# Designing a minibinder against a bacterial ribonucleotide reductase

The target is a bacterial ribonucleoside-diphosphate reductase, or possibly one domain of it. Enzymes of this family make the building blocks of DNA.

Target sequence: MSTTTRARPRSLPSTTTKLQTEFGNLYVTVSVDEDGEPFEVFGWLGKGGSFQHGVTELACRLISLHLRRGTPVDEIVEQCRGIQEMQPFFNQIDGRSVAVLGLGDGIAHILSSHMKAREERQPEQEVEAEREADVKAAA

The site lies mostly on the target's strands, where aromatic side chains sit among polar ones, and takes in nearby loops and a little of a helix. The binder is a 79-residue miniprotein that meets it chiefly with strands of its own.

Starting binder sequence: MTIVQELRKRGYKVFVVGSNVVAQLPVELSKVEKTKAEAERLAARFYEEKGVGNYFVDYDEVSDDIILNLFNVPEEERQ

Here is the predicted structure of the unmutated complex.
Amino acid sequence: MSTTTRARPRSLPSTTTKLQTEFGNLYVTVSVDEDGEPFEVFGWLGKGGSFQHGVTELACRLISLHLRRGTPVDEIVEQCRGIQEMQPFFNQIDGRSVAVLGLGDGIAHILSSHMKAREERQPEQEVEAEREADVKAAA
Amino acid sequence: MTIVQELRKRGYKVFVVGSNVVAQLPVELSKVEKTKAEAERLAARFYEEKGVGNYFVDYDEVSDDIILNLFNVPEEERQ
């Protein structure tokens, strides 16, 4: 356990994913906190001032509010998954061809991808901790 | 000159969303590569010199725009 007297940097790591849609590229930027949990989602679709842009901004602002208040990501995914208001476009997500049905569905896929990547890191950390415990027990 | 003012002077339509700045510039197909490269140099300068936290530049083939997104832009630069 460590104590610090300095303010921590406020910038957060982020990744932008591009999904192709009939209205243009949907850019979804997910920022993560110190624990690697999604903290903020910023989205952009279409020309500025368009209906698609406005709905995308609204959705992402509300999702971000929920994330900052601690709503589990899987509950947000459940609310967004499967919403279809566009012609489906196939995108490559995690090496698989996925039909993206619309704005909410696209965001759900991206958030799910972030959670899947985090789960893969956690097993590695658990194996390392178990290996250290085994070594001590054998000594 | 602020990031918003400079982008508008260069012909971008600029939107400020919280601490983020999004800019769009219509582009002819024959000039996409050149215009995208110019946008990338500009965004990199903002990142290095004006405290922008992150950025990306892309071409959206549906709207025929160069898109420049800047994240965590200092408040004084968003005017």
């Amino acid at each position: 356990m460590s104590t610090t007297t300095r303010a921590r940097p406020r910038s957060l790591p982020s990744t932008t994913t591009k999904l192709q849609t009939e209205f243009g590229n949907l850019y979804v930027t997910v920022s993560v906190d110190e624990d690697g949990e999604p903290f903020e989602v910023f989205g952009w679709l279409g020309k500025g001032g368009s209906f698609q842009h406005g709905v995308t901004e609204l959705a992402c602002r509300l999702i971000s509010l929920h994330l900052r208040r601690g709503t589990p990501v899987d509950e947000i995914v459940e609310q967004c998954r499967g919403i279809q208001e566009m012609q489906p476009f196939f995108n490559q997500i995690d090496g698989r061809s996925v039909a993206v049905l619309g704005l909410g569905d696209g965001i759900a896929h991206i958030l799910s991808s972030h959670m899947k990547a985090r789960e893969e890191r956690q097993p590695e950390q658990e194996v390392e901790a178990e290996r250290e415990a085994d070594v001590k027990a054998a000594a | 000159m602020t990031i918003v003012q400079e982008l508008r002077k260069r012909g971008y339509k600029v939107f400020v969303v919280g601490s983020n700045v999004v800019a769009q510039l219509p582009v002819e197909l024959s000039k996409v590569e050149k215009t995208k490269a110019e946008a990338e140099r500009l965004a990199a300068r903002f990142y290095e010199e004006k405290g922008v936290g992150n950025y990306f530049v892309d071409y959206d083939e549906v709207s025929d725009d160069i898109i420049l997104n800047l994240f965590n832009v200092p408040e004084e630069e968003r005017q």

All structures and effects on binding here are computed, not measured, and may be mistaken. Each mutant is compared with the parent sequence, meaning the best design up to that point.

## E28->K + D58->N

What happens when E28->K reverses a charge in a binder loop and D58->N removes one from the third strand? The pair is predicted to improve binding.

Binder D58 gives up its salt bridge to target K18, while N58 keeps the hydrogen bond to target Y27. The pose shifts, and binder D60 gains hydrogen bonds to target N25 and Y27, although binder Q24 stops packing against target W44 and K47. Position 28 has no steady contact before or after. Better seating of D60 may explain the gain, but neither replacement can be credited alone. Both enter the parent sequence.

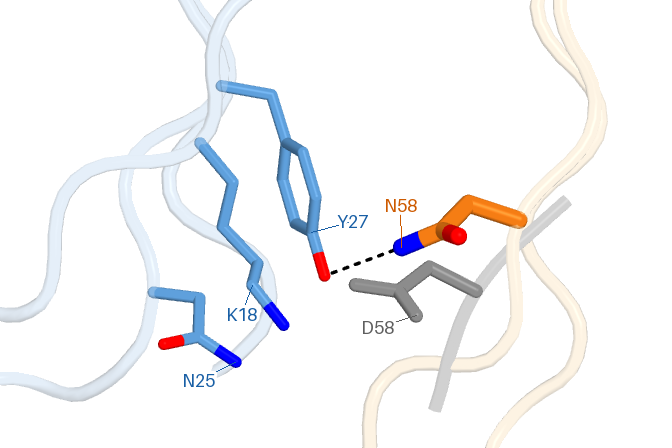
D58->N beside target K18, N25 and Y27, with the old side chain gray, the new one orange and target residues blue. Here and below, any dashes link polar atoms that lie close in one sampled model; the text follows the consensus of the predictions, so the two can differ.

## D60->E

How does D60->E, which lengthens an acid on the binder's third strand, affect the complex? Predicted affinity falls sharply.

D60 hydrogen-bonds to target N25 and Y27 and rests against the tyrosine ring. With glutamate, no reliable pose emerges. Since the charge is unchanged, reach probably matters: an extra methylene could carry the carboxylate past its partners. D60 stays.

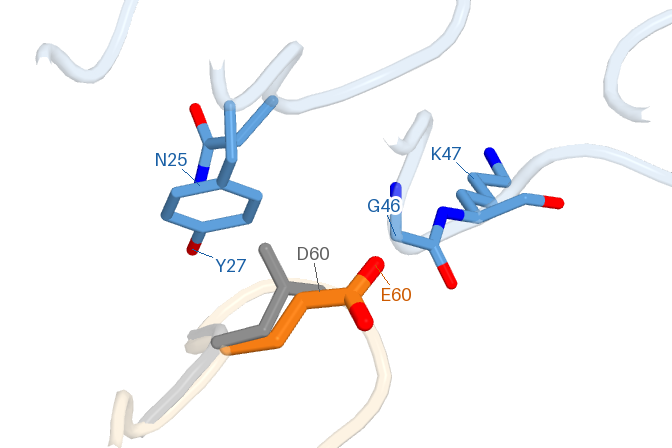
D60->E laid onto the parent's pose, with target N25, Y27, G46 and K47.

## F15->E + G53->H + N54->S

What follows from F15->E on the first strand, together with G53->H + N54->S on the third? The modelled interface deteriorates badly, and the mutant is dropped.

In the parent, binder F15 lies against target W44, the G53 backbone hydrogen-bonds to target S11, and N54 bonds to target S14. The mutant cannot be placed with confidence. A charge beside tryptophan, bulk in place of glycine or a shorter polar side chain could each contribute.

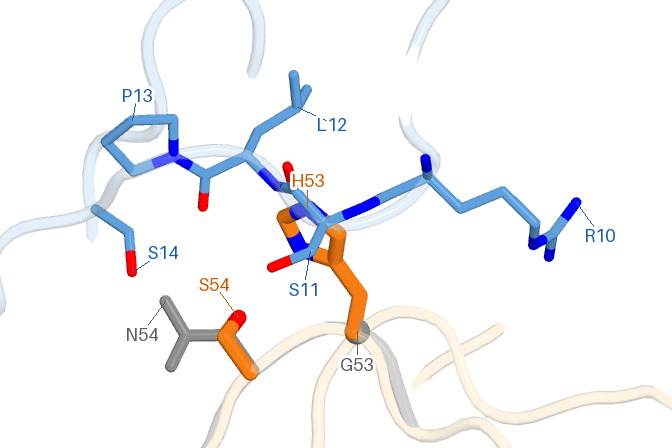
G53->H + N54->S laid onto the parent's pose, with target R10, S11, L12, P13 and S14.

## G53->A + S63->N + F71->S

Suppose the binder takes G53->A on the third strand, S63->N in a loop and F71->S on the fourth strand: what then? This combination is predicted to weaken binding greatly and is set aside.

Its pose is too uncertain to read. Binder S63 only grazes target G46, whereas F71 packs against target T29 and F42, a hydrophobic contact that serine could hardly supply. Losing the ring is a plausible cause, though alanine may also disturb the backbone bond from G53 to target S11.

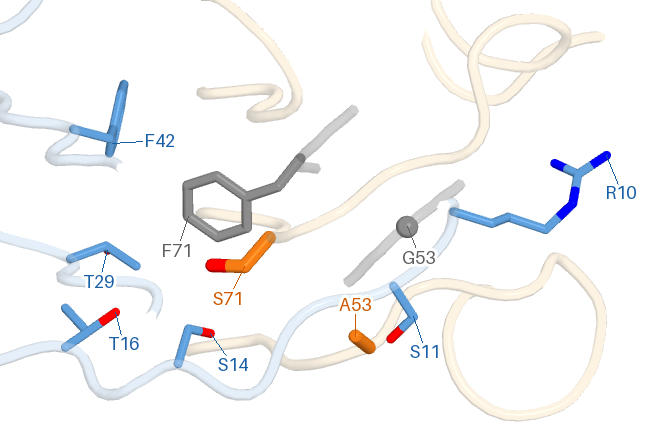
F71->S + G53->A near target R10, S11, S14, T16, T29 and F42.

## Q24->S + Y47->F + F71->Y

What is the effect of Q24->S on the second strand, Y47->F in the second helix and F71->Y on the fourth strand? Predicted affinity drops steeply, so the parent stands.

No dependable pose remains. Serine may be too short to reproduce the hydrogen bond from binder Q24 to the backbone of target G46. Tyrosine at 71 keeps the ring but could bury a hydroxyl near target T29 and F42. Binder Y47 has no steady contact to lose. The three effects cannot be separated here.

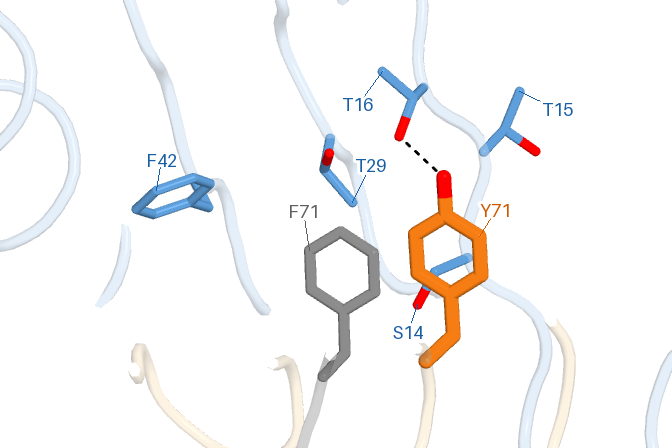
F71->Y among target S14, T15, T16, T29 and F42.

## Q24->E + Y47->F

How does the binder fare with Q24->E + Y47->F? The pair is predicted to impair binding and is not kept.

Binder E24 trades the bond to the target G46 backbone for one to G48, and leans on target W44. Binder D65 gains a salt bridge to target K47, while binder V62 loses contact with that lysine. Binder position 47 stays off the interface. Unlike glutamine, a charged glutamate cannot donate a hydrogen bond, which may suit this loop less well despite the new contacts.

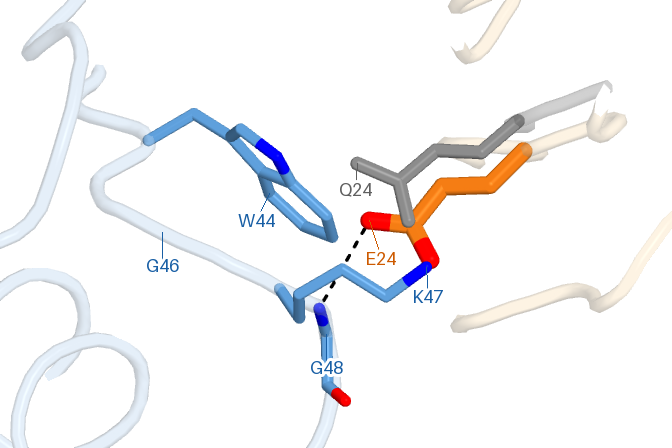
Q24->E beside target W44, G46, K47 and G48.

## V62->W

What does V62->W, a much larger side chain in a binder loop, do? The modelled interface deteriorates.

Valine packs against target G24 and K47. Tryptophan keeps both and also reaches target N25 and F89, so lost contacts do not explain the result. The bulky ring may be awkward to accommodate, and touching more of the target need not mean fitting it better. V62 is retained.

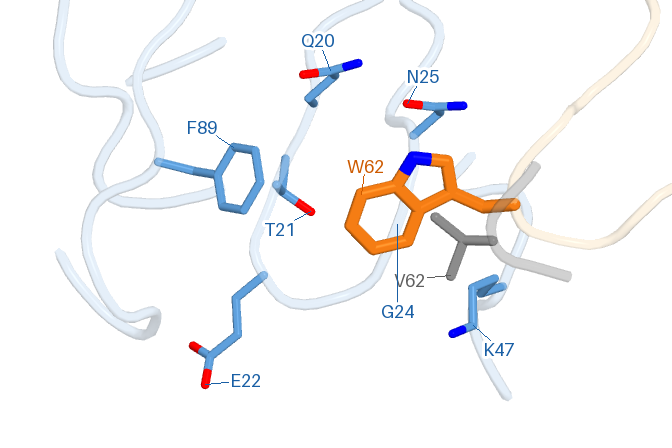
V62->W with target Q20, T21, E22, G24, N25, K47 and F89.

## V17->I + G53->A + N72->D

What comes of combining V17->I on the first strand with G53->A and the loop replacement N72->D? Binding is predicted to weaken severely, and the parent is unchanged.

Binder V17 sits against target F42 and E57, while N72 merely brushes target R10. The mutant has no trustworthy pose. Isoleucine might crowd the valine's niche, but G53->A recurs from an earlier mutant that also lost its pose, making it another suspect.

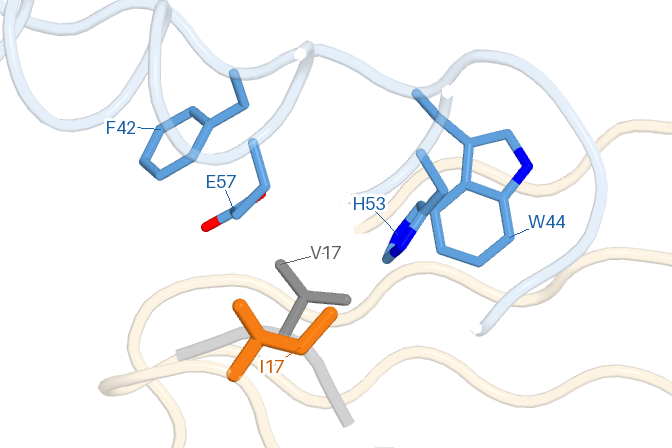
V17->I near target F42, W44, H53 and E57.

## F15->T + N58->D + N69->I

Where do F15->T + N58->D + N69->I, spread over three binder strands, lead? Predicted affinity rises.

Binder T15 still packs against target W44, so an aromatic ring is not essential there. The restored D58 regains its salt bridge to target K18 and keeps the bond to Y27. N69 only skims target F42, and I69 has no steady contact in this model. As the pose shifts, binder F56 meets target Y27 and S63 bonds to the target G46 backbone, which binder Q24 releases.

Threonine and isoleucine both favor strands, which may help. Position 58 has now changed in both directions within improved mutants, so neither residue is shown to be superior. All three replacements are carried forward.

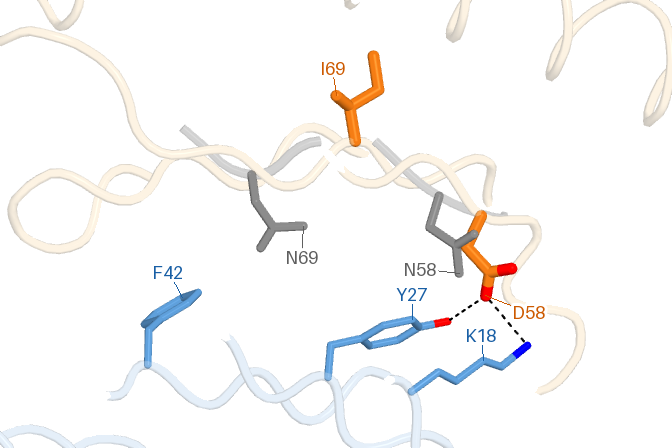
N58->D + N69->I with target K18, Y27 and F42.

## V22->S + D58->W + N72->T

What results from the strand replacements V22->S + D58->W, joined by N72->T in a loop? The set is predicted to impair binding heavily and is discarded.

The model finds no convincing pose. In the parent, binder V22 packs against target F42 and W44, D58 pairs with target K18, and N72 bonds to the target L12 backbone. Serine offers less hydrophobic surface, and tryptophan puts bulk where a small polar group sat. Any of the three changes could be responsible.

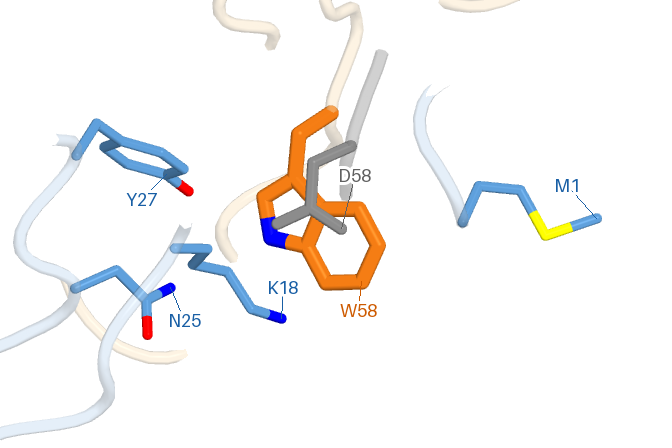
D58->W near target M1, K18, N25 and Y27.

## D60->T

How does D60->T, a short neutral side chain on the third strand, compare? The modelled interface deteriorates markedly.

Binder D60 bonds to target N25 and packs against Y27, while threonine scarcely reaches either. Nearby, binder S63 loses its bonds to the backbone of target G46 and K47. Taken with the glutamate result, this suggests that the site needs both the length and the carboxylate of aspartate, which remains in place.

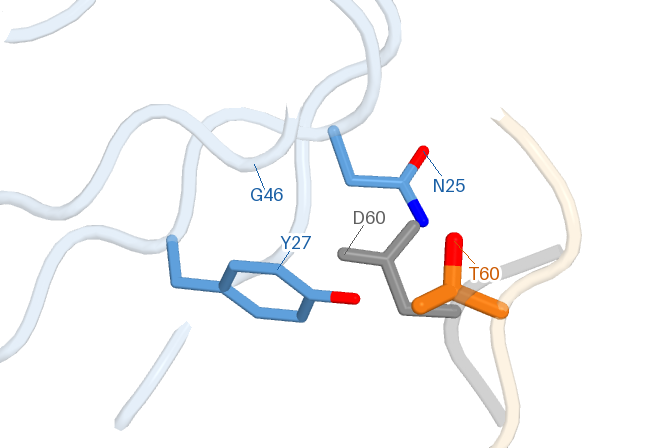
D60->T beside target N25, Y27 and G46.

## F56->Y + D60->I

What about F56->Y + D60->I, both on the third strand? Predicted affinity falls a long way, and neither is adopted.

Binder Y56 packs against target T16 and Y27 just as phenylalanine does. Isoleucine at 60 cannot make the side-chain bond to target N25 and makes only glancing contact with Y27 and G46. Binder S63 again loses its backbone partners. The resemblance to D60->T points to position 60 as the likelier cause.

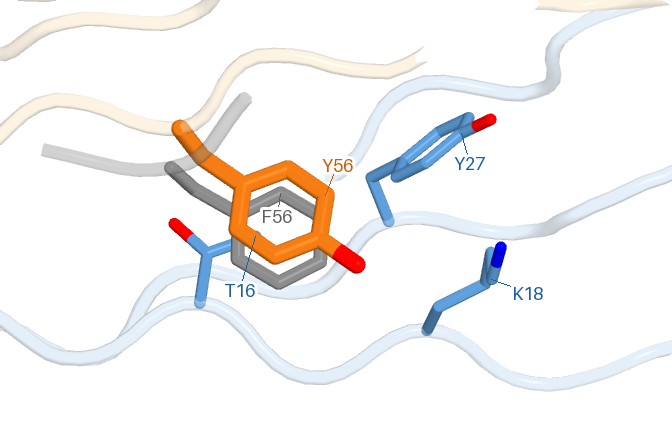
F56->Y with target T16, K18 and Y27.

## Y47->F

What does Y47->F do by itself in the binder's second helix? It is predicted to strengthen binding.

Neither residue touches the target steadily, so the effect appears indirect, perhaps through the binder's own packing. The pose shifts: binder V17 gains contact with target W44, the Y59 backbone bonds to target K18, and N54 bonds to the side chain of target S14 instead of its backbone. Binder D58 loses its bond to target Y27.

F47 joins the parent sequence. Its companions probably caused the losses in the earlier mutants containing it, although those had a different parent.

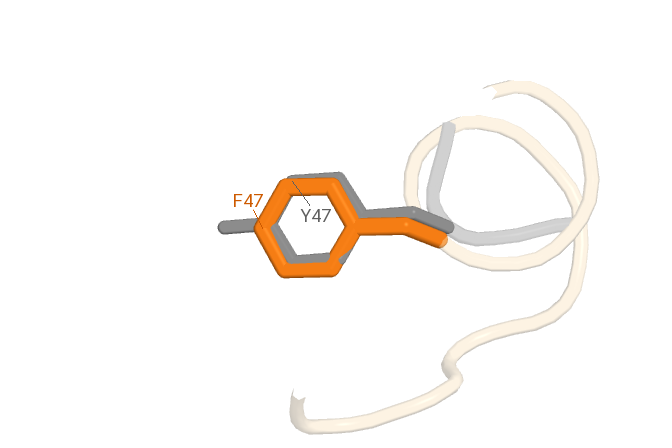
Y47->F with the old binder laid onto the new pose and no target residue close enough to draw.

## F56->Y + I67->N

How does F56->Y behave alongside I67->N on the fourth strand? Predicted affinity is essentially unchanged.

Binder Y56 keeps the packing against target T16 and Y27, and N67 adds a hydrogen bond to Y27 while preserving isoleucine's contact. Elsewhere, binder Q24 gains packing against target W44 and K47, but V22 leaves target F42, and the bonds from binder N54 and Y59 disappear. Gains and losses may cancel. The pair looks tolerated, but the parent is kept.

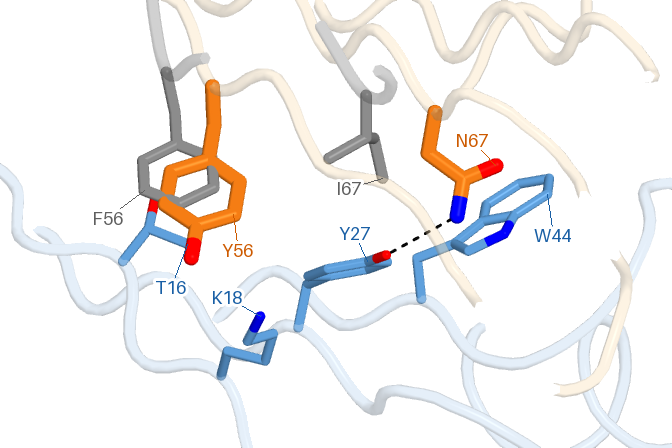
F56->Y + I67->N among target T16, K18, Y27 and W44.

## V17->L + D60->M + F71->W

What happens with larger side chains on three strands, V17->L + D60->M + F71->W? The modelled interface deteriorates drastically, and the mutant is rejected.

No pose can be assigned confidently. Methionine removes the carboxylate that bonds to target N25 and Y27, which might suffice given the other results at 60. Leucine could also crowd target F42, W44 and E57, and tryptophan could crowd target T29 and F42.

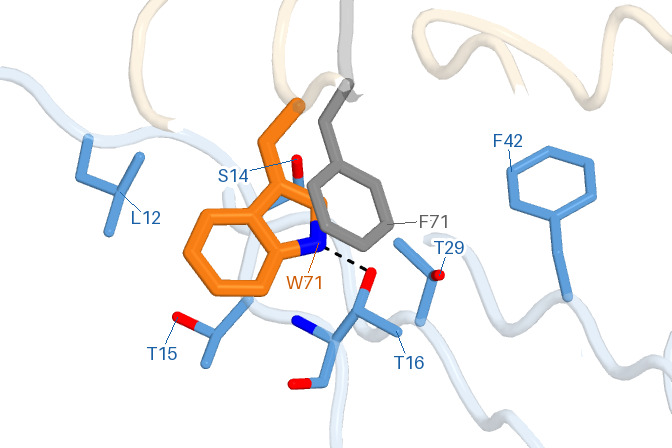
F71->W near target L12, S14, T15, T16, T29 and F42.

## D60->S + E61->R + S63->T

What follows when D60->S + E61->R + S63->T alter the end of the third strand and its loop? Binding is predicted to weaken substantially.

The binder adopts a different pose. S60 lies by target S14, T15 and T16, rather than N25 and Y27. Binder E61 forms a salt bridge with target K18 and bonds to N25, whereas R61 just grazes target T16. T63 loses serine's light contact with target G46 and K47. Removing both acids and adding a positive charge near K18 plausibly dislodges this region. The parent stays.

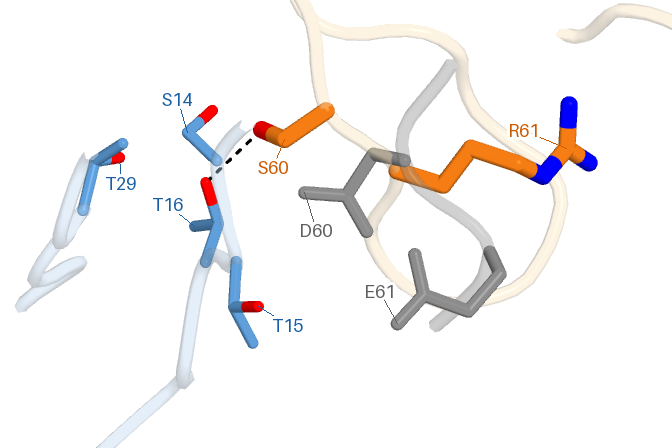
D60->S + E61->R with the old binder laid onto the new pose, near target S14, T15, T16 and T29.

## The resulting design

The best design is the parent established by Y47->F alone. It differs from the start by F15->T + E28->K + Y47->F + N69->I, with position 58 back at aspartate. Its predicted binding is much stronger than the start's, and its interface is modelled with confidence.

Final binder sequence: MTIVQELRKRGYKVTVVGSNVVAQLPVKLSKVEKTKAEAERLAARFFEEKGVGNYFVDYDEVSDDIILILFNVPEEERQ

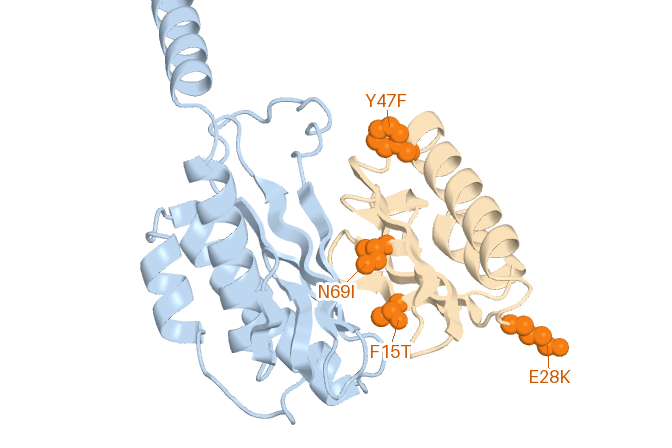
The whole final complex, with the target pale blue, the binder pale orange and side chains that differ from the start as orange spheres.

## What this target wants from a binder

The predictions most clearly favor aspartate at binder position 60, facing target N25 and Y27. Glutamate and threonine each cause a large predicted loss there on their own. The neighboring acids D58 and E61 pair with target K18, although asparagine is also workable at 58.

Around target F42 and W44, the models favor compact side chains, namely binder T15, V17, V22 and I69, with F71 against target T29 and F42. Binder F56 and I67 cover target Y27, and tyrosine and asparagine are tolerated together in their places. Binder Q24, G53 and N54 supply hydrogen bonds to target G46, S11 and S14, respectively. Away from the interface, phenylalanine is favored over tyrosine at binder position 47.

The predictions argue against replacing D60 or putting tryptophan at 62. They also discourage changing binder V17, V22, Q24, G53 or F71, though that evidence comes only from combined replacements.